Substitutions in a nanobody designed against tropinesterase

The target was tropinesterase from Xanthobacteraceae: MVPPTTDVIDTPAGAIECLRVAGGADPARGSFILLHGIQGTAASWSAVAARLGGERVILMPNLRGRGRSLSPPSPEAYTLAHFAADLHAVIEAAPAPVTLVGWSMGVLVALSYLSRHDPARLDGLVLASGTACAGTEAVWFHSDSHEGLAEEARLRAERLALSAYATPVAVAGAWQSVRNADLSAALAGIVLPTLVLHGAEDDQCPLAHGRRIAEGIPGARLDVWPGAGHNLMAQDPERFAQALLRLYAAARGDMLAATQ

The starting binder was a nanobody (VHH): EVQLVESGGGVVQPGGSLRLSCAASGFTISDYAMYWYRQAAGIERELIASILTDRGTLYVDSVKGRFTISRDNSENTMYLQMNSLRAEDTGLYYCAARNAWEYPLPMYWGQGTLVTVSS

Computed backbone of the complex, before any changes:
Amino acid sequence: MVPPTTDVIDTPAGAIECLRVAGGADPARGSFILLHGIQGTAASWSAVAARLGGERVILMPNLRGRGRSLSPPSPEAYTLAHFAADLHAVIEAAPAPVTLVGWSMGVLVALSYLSRHDPARLDGLVLASGTACAGTEAVWFHSDSHEGLAEEARLRAERLALSAYATPVAVAGAWQSVRNADLSAALAGIVLPTLVLHGAEDDQCPLAHGRRIAEGIPGARLDVWPGAGHNLMAQDPERFAQALLRLYAAARGDMLAATQ
Amino acid sequence: EVQLVESGGGVVQPGGSLRLSCAASGFTISDYAMYWYRQAAGIERELIASILTDRGTLYVDSVKGRFTISRDNSENTMYLQMNSLRAEDTGLYYCAARNAWEYPLPMYWGQGTLVTVSS
Repeated sequence: MVPPTTDVIDTPAGAIECLRVAGGADPARGSFILLHGIQGTAASWSAVAARLGGERVILMPNLRGRGRSLSPPSPEAYTLAHFAADLHAVIEAAPAPVTLVGWSMGVLVALSYLSRHDPARLDGLVLASGTACAGTEAVWFHSDSHEGLAEEARLRAERLALSAYATPVAVAGAWQSVRNADLSAALAGIVLPTLVLHGAEDDQCPLAHGRRIAEGIPGARLDVWPGAGHNLMAQDPERFAQALLRLYAAARGDMLAATQ
Repeated sequence: EVQLVESGGGVVQPGGSLRLSCAASGFTISDYAMYWYRQAAGIERELIASILTDRGTLYVDSVKGRFTISRDNSENTMYLQMNSLRAEDTGLYYCAARNAWEYPLPMYWGQGTLVTVSS
């Protein structure tokens, strides 16, 4: 297993720290980009990244407010649109083609990107444990104040045993953006090969939200994990990595690795 | 056996209306996501409207506000109400269905019904 290195990707808004695992000899094989959740960092992907092998570059950006990436002081600078603009810079810097992978909030970031930007560099989409519209059914935080939200986020990070996590202001801005977002309309325009992964017992994003995404993207496959909750990467990183590799192999026409 | 049969296509003037029907047999439409696609000459088939198993509806921008997808579970039939038709709406209209939970995830297709918008 090759340890990741750190890249810095300049954007008009500032720098994005990106953990990188080197690919093989052929840069035309492109990249995976792995997007973490609302409190997470690139570290959320370490177990999965270790299992993806050495063929493709693996990029794990720290979205703004995480790691050494830009950290604006105001929660208004942490919307889904801001995350999508930063992701655009990461995608433009990545070896193409790109398989874009979003987990939890990362699903909304990916959908926000697709609603705003040309998908020409992408060869596939993986949407894990996510929602297109949180509405009243996917409630991640309950406080209405920055102070209360910061305390709630700290307790949630402890309960989830997170080793690194977003600043309180980044969480507050992101949740405010997520709770008000409805990206369902973006689904109809997605023509990429798409895999939707969802735990049947997910208590953060109910399974019905994964079903709506899969139904809204006509080319999507839905893979429901019985007995699994929200954090699929921690529960079965091998199964998660194999799902990504199978989607990539199918996109390239490799029949030996193709599935579903 | 799954069958989808479109009807209601025809020739209409710009600004006119048509209602397409998609009669389903071999399955219960309430268990399936259902779709309307359109194919103009020389162009790939494009999705235009969807009705999901939870009855949510989705439209692409080119038809939003002009077209309405609906279904009648008692008649096992899906509809597309097309208003304010334009010349660029001319094409073959296909209904399609799939159960997102099945493996593999097959898309079942009708044969198409022709819509021509011309003066």

The site comprised target residues Arg211 to Val224, which run from a helix through a loop at Pro218 into a strand, together with a neighbouring helix bearing Ser184 and Ala188. Numbering is sequential along each chain and follows no antibody scheme. All structures, and all judgements of whether a substitution helped or harmed binding, were computed rather than measured. Each variant was compared with its parent sequence, the best design up to that point.

Leu58Asn in the binder was expected to lower affinity sharply. Leu58, in CDR2, had rested against target Ser184 and Gly216. The variant could not be placed reliably, but a polar amide may be a poor replacement for a hydrocarbon bridging the two helices.

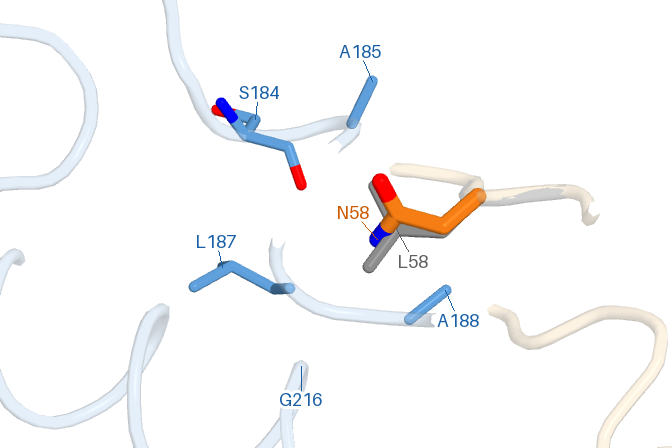
Leu58Asn laid onto the parent pose, with the old side chain gray, the new one orange and target residues, including Ser184 and Gly216, blue. The close-ups each come from a single predicted structure, whose polar contacts are dashed; the text follows the consensus of the predictions, so the two can differ.

The Tyr35Lys variant's affinity probably sank far below the parent's. In CDR1, Tyr35 had hydrogen-bonded to the backbone of target Glu215 and lain against Pro218. No dependable complex emerged, though losing an aromatic ring, a good partner for proline, was a plausible cause.

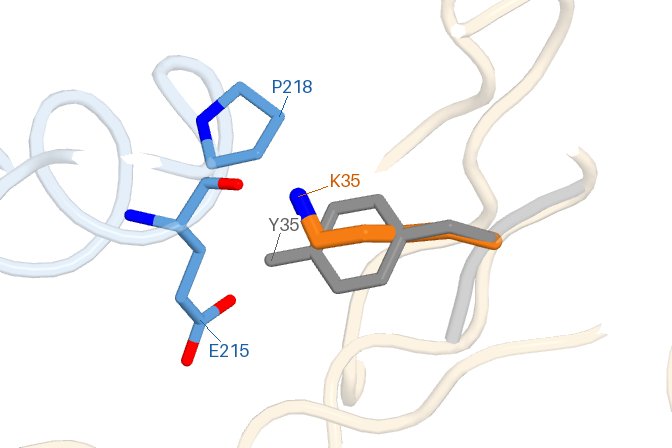
Tyr35Lys laid onto the parent pose, beside target Glu215 and Pro218.

With Ala33Arg, binding was likely to be much poorer. The methyl group of this CDR1 alanine had touched target Glu215. Although arginine offered an opposite charge, the variant's placement was uncertain, perhaps because there was too little room for a long side chain.

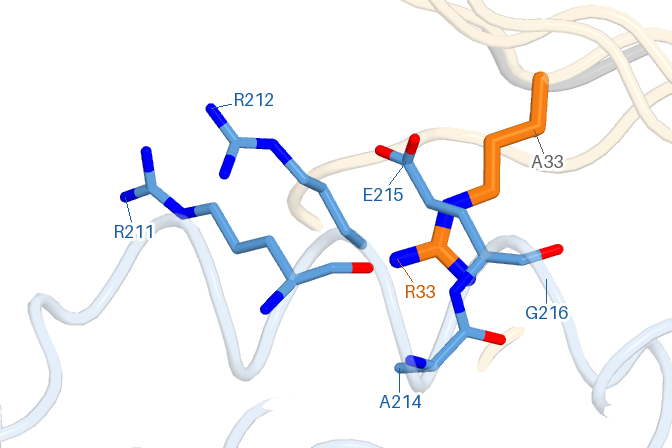
Ala33Arg laid onto the parent pose, near target Arg211, Arg212 and Glu215.

The binder bearing Tyr35Arg was predicted to hold the target far less well than the parent, and its orientation was unresolved. Arginine can donate hydrogen bonds, but apparently could not stand in for tyrosine against target Glu215 and Pro218.

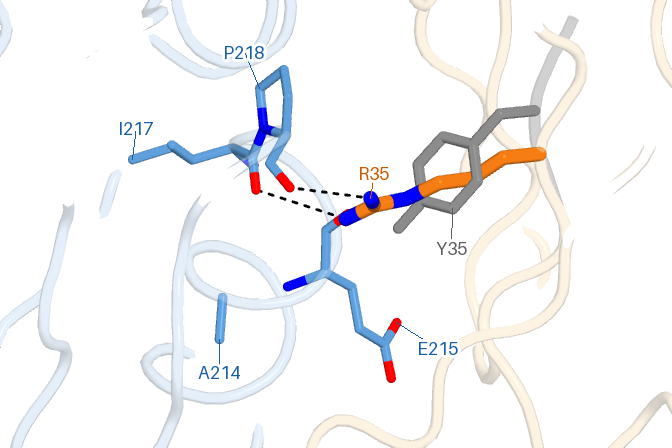
Tyr35Arg with target Ala214, Glu215, Ile217 and Pro218.

Leu58Pro was expected to reduce affinity greatly, and gave no trustworthy complex. Proline is nonpolar, but lacks leucine's reach toward target Ser184 and Gly216 and may also have distorted the binder's backbone.

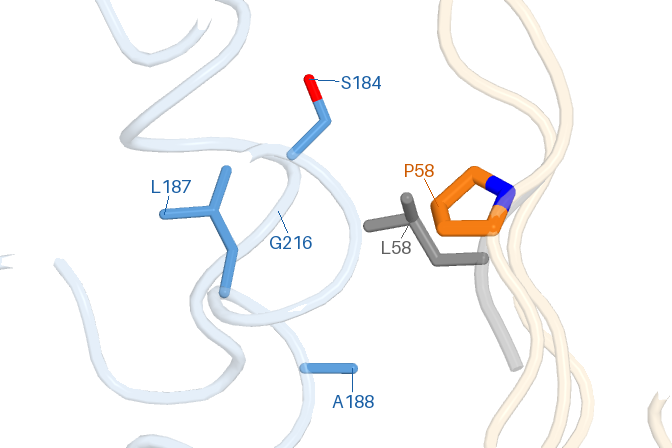
Leu58Pro with target Ser184, Leu187, Ala188 and Gly216.

The affinity of the Thr53Tyr variant probably fell well below the parent's. Thr53, in CDR2, had sat against target Glu215 and hydrogen-bonded to it through both backbone and side chain. The new contacts could not be established, but tyrosine's hydroxyl presumably lay too far out to reproduce this grip.

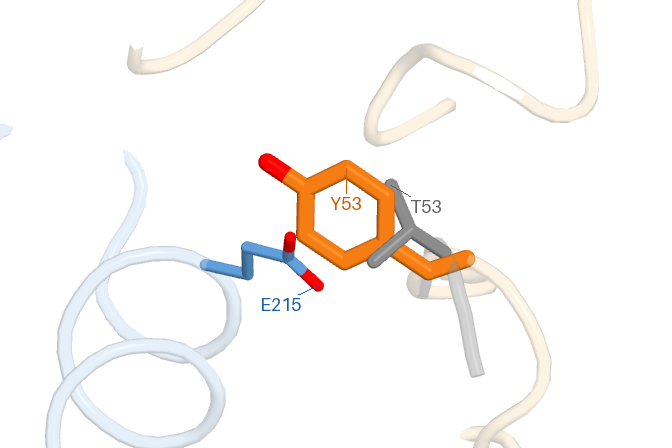
Thr53Tyr laid onto the parent pose, beside target Glu215.

With Arg98Lys, binding was likely to be better. Both side chains at this CDR3 position touched target Pro218 and hydrogen-bonded to the backbone of Ala214, Ile217, Pro218 and Ala220. Binder Asp54 also gained packing against target Arg212. Lysine's compact ammonium group may fit better among the carbonyls at the end of the helix, although the nearly identical contacts did not settle this. The substitution was carried forward.

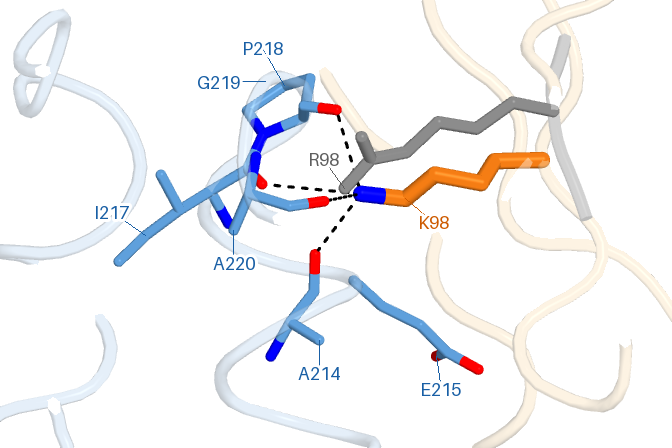
Arg98Lys with target Ala214, Ile217, Pro218 and Ala220.

The binder bearing Arg55Gly was predicted to bind more tightly than its parent. Neither residue at this CDR2 position made a persistent target contact. Among small shifts elsewhere, binder Leu52 gained packing against target Arg212 while binder Asp54 lost it. The benefit was presumably indirect: glycine may have eased the CDR2 turn, or removed a positive charge unwelcome near the target's arginines. Gly55 joined Lys98 in the parent sequence.

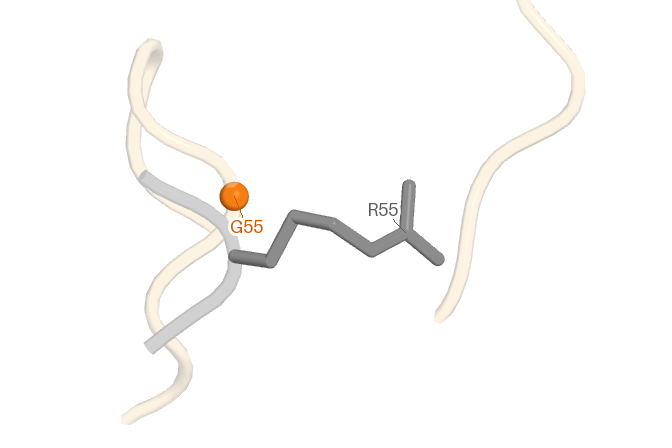
Arg55Gly, with no target residue close enough to be drawn.

Tyr35Ser was expected to weaken binding severely. Serine made no lasting contact with the target, giving up both the bond to Glu215 and the packing against Pro218. Binder Leu52, Trp101 and Met107 also lost touch with target Gly216, Leu207 and Pro218, respectively. A new backbone hydrogen bond between binder Ala100 and target Leu222 apparently did not compensate.

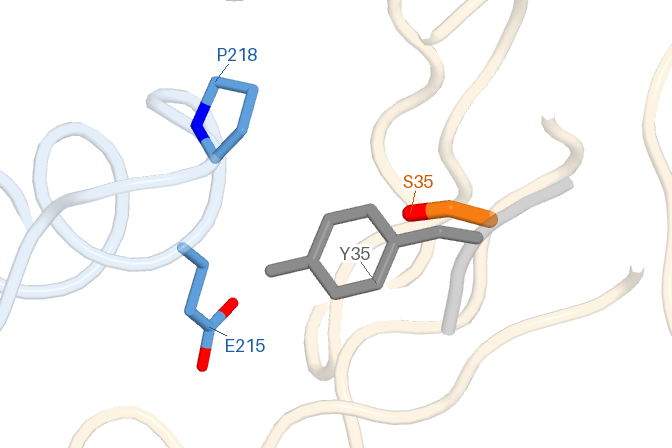
Tyr35Ser with target Glu215 and Pro218.

The Leu52Ile variant's affinity probably dropped far below the parent's. Leu52, in CDR2, had lain along the target helix at Arg212, Glu215 and Gly216, whereas the variant found no convincing placement. Since the isomers share size and hydrophobicity, branching next to the backbone may have been the obstacle.

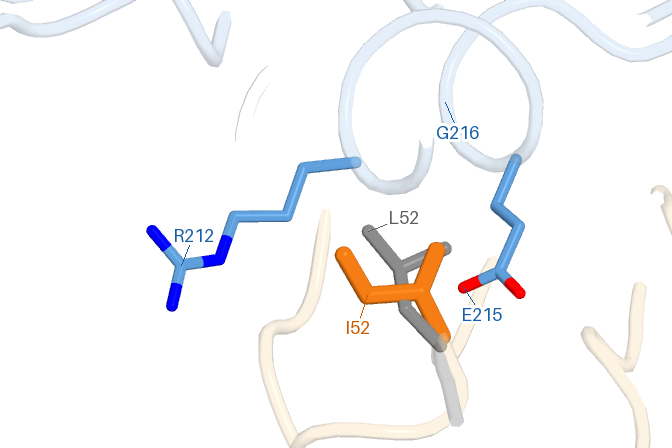
Leu52Ile with target Arg212, Glu215 and Gly216.

With Trp101Glu, binding was likely to be much better. The CDR3 tryptophan had contacted target Leu207, Arg211, Leu222 and Val224. Glutamate still touched Leu222 and Val224 and formed a salt bridge with Arg211. Binder Ala100 gained a backbone hydrogen bond with target Leu222, although binder Leu52 lost contact with target Gly216. Charge pairing and a closer approach to the target strand seemed to outweigh the lost bulk. Glu101 was kept in the parent sequence.

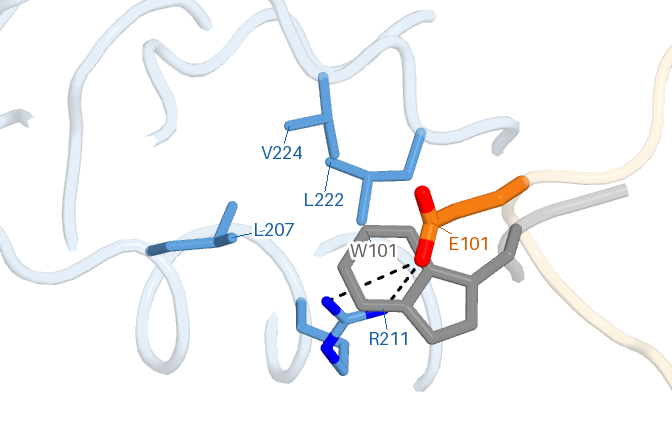
Trp101Glu with target Leu207, Arg211, Leu222 and Val224.

The binder bearing Leu105Ser was predicted to bind about as well as the parent. Serine, like leucine, touched target Arg221, suggesting that this CDR3 position did not need a large hydrophobic group. Binder Ala100 gained contact with target Ala214, while binder Tyr35 and Lys98 lost packing against target Pro218. The parent retained Leu105.

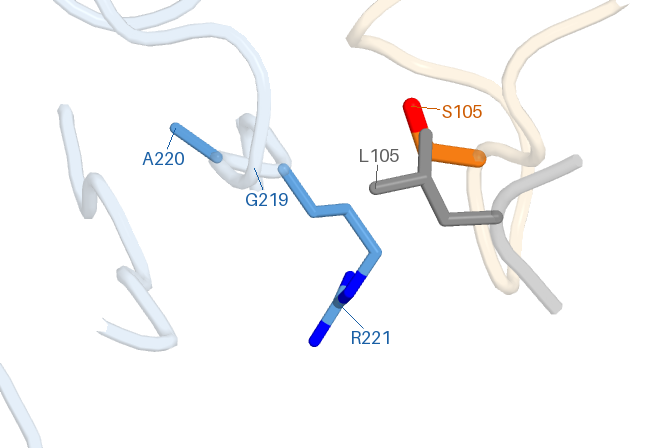
Leu105Ser with target Gly219, Ala220 and Arg221.

Tyr35Lys, now made in the updated parent, was expected to lower affinity steeply. Lysine preserved the hydrogen bond to the target Glu215 backbone but not the packing against Pro218, which binder Lys98 and Met107 also lost. Binder Leu105 parted from target Arg221, while binder Val60 and Ala100 gained contacts with target Ala188 and Ala214, respectively. The hydrogen bond alone thus appeared insufficient, pointing to a role for the tyrosine ring.

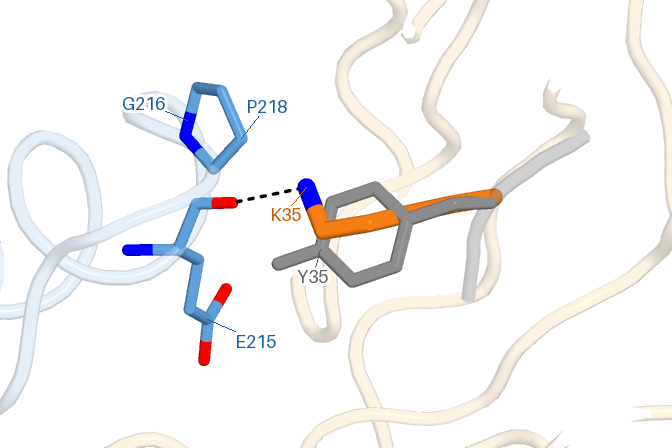
Tyr35Lys with target Glu215, Gly216 and Pro218.

The Ala100Trp variant's affinity probably fell far short of the parent's. Tryptophan at this CDR3 position touched target Ala214, Glu215, Arg221 and Leu222 and hydrogen-bonded to Glu215. However, alanine's backbone bond to target Leu222 disappeared, and binder Glu101 lost both its salt bridge to target Arg211 and its contact with Leu222. The large ring seemingly displaced interactions worth more than those it added.

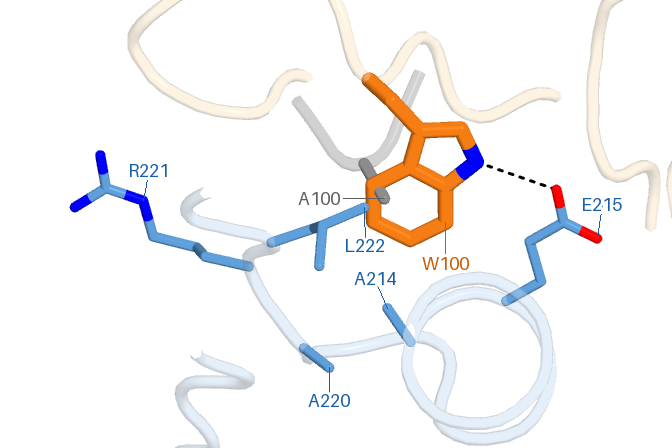
Ala100Trp with target Ala214, Glu215, Arg221 and Leu222.

With Lys98Asn, binding was likely to be far poorer, and the complex could not be modelled with confidence. Asparagine is neutral and shorter than lysine, and presumably could not reach the backbone carbonyls of target Ala214, Ile217, Pro218 and Ala220 that both lysine and arginine had engaged.

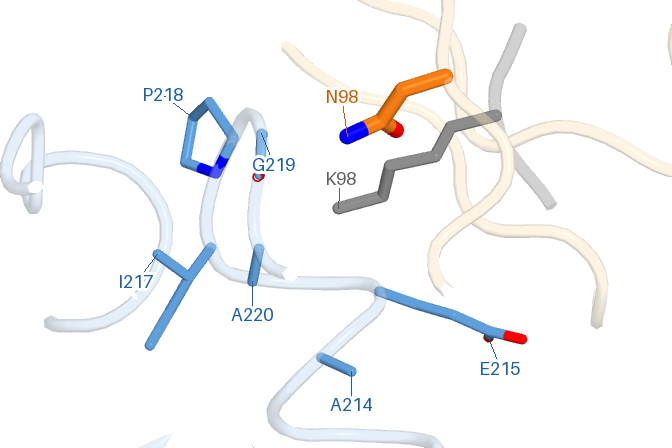
Lys98Asn with target Ala214, Ile217, Pro218 and Ala220.

The binder bearing Tyr103Arg was predicted to hold the target about as firmly as the parent. Tyr103, in CDR3, had leaned on target Arg221, whereas arginine found no regular partner. That contact therefore seemed to contribute little. The substitution was not carried forward.

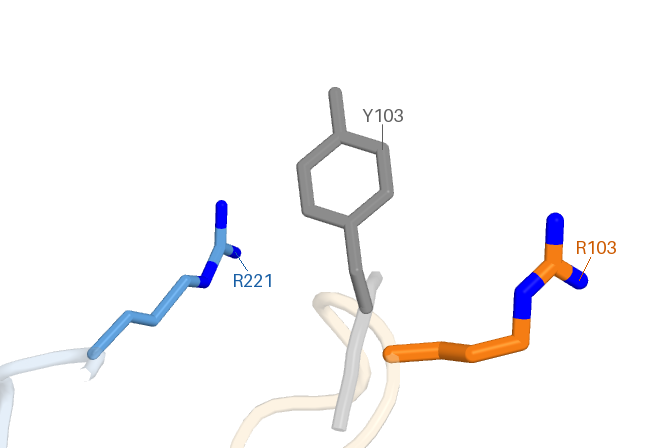
Tyr103Arg with target Arg221.

Thr53Lys was expected to lower affinity. Lysine kept the backbone hydrogen bond and packing with target Glu215, but lost the side-chain bond and brought a positive charge close to target Arg211. Binder Tyr35 also lost contact with target Pro218, while binder Ala100 gained one with target Ala214. Repulsion and the missing hydroxyl were both plausible causes, and Thr53 was retained.

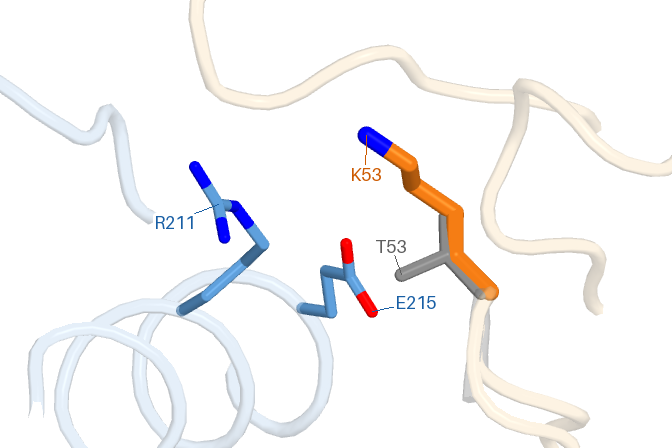
Thr53Lys with target Arg211 and Glu215.

The best design of the series combined Arg55Gly, Arg98Lys and Trp101Glu, had a confidently modelled interface, and was predicted to bind far better than the starting nanobody: EVQLVESGGGVVQPGGSLRLSCAASGFTISDYAMYWYRQAAGIERELIASILTDGGTLYVDSVKGRFTISRDNSENTMYLQMNSLRAEDTGLYYCAAKNAEEYPLPMYWGQGTLVTVSS

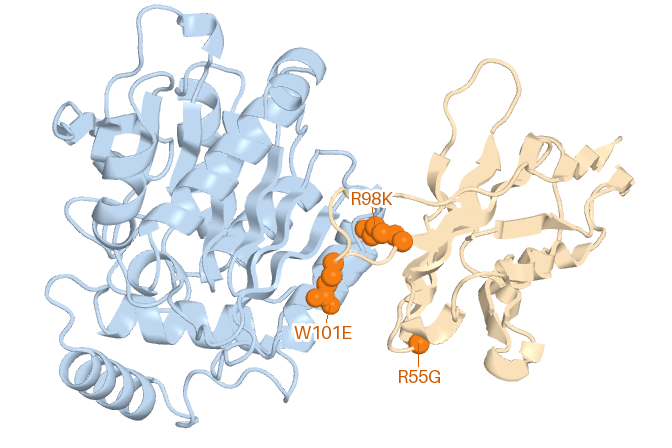
The final complex, with the target pale blue, the binder pale orange and the side chains that differ from the start as orange spheres.

Overall, the predictions favored a binder fitted closely around target Glu215 and Pro218. At binder position 98 they preferred a long, positively charged side chain facing the target's backbone carbonyls, with lysine ahead of arginine. They favored tyrosine at 35 for combined hydrogen bonding and ring packing, threonine at 53 for its short reach to target Glu215, and leucine at 52 and 58 against the helices. Along the target strand, they favored glutamate at binder position 101 to pair with target Arg211, and a small residue at 100 that left the backbone free to bond with target Leu222. Glycine was preferred to arginine at binder position 55, while 103 and 105 each tolerated the replacement tested. The changes to avoid, on these predictions, were added bulk at 33 or 100, large or positive residues at 53, loss of the ring at 35, a short neutral residue at 98, isoleucine at 52, and asparagine or proline at 58.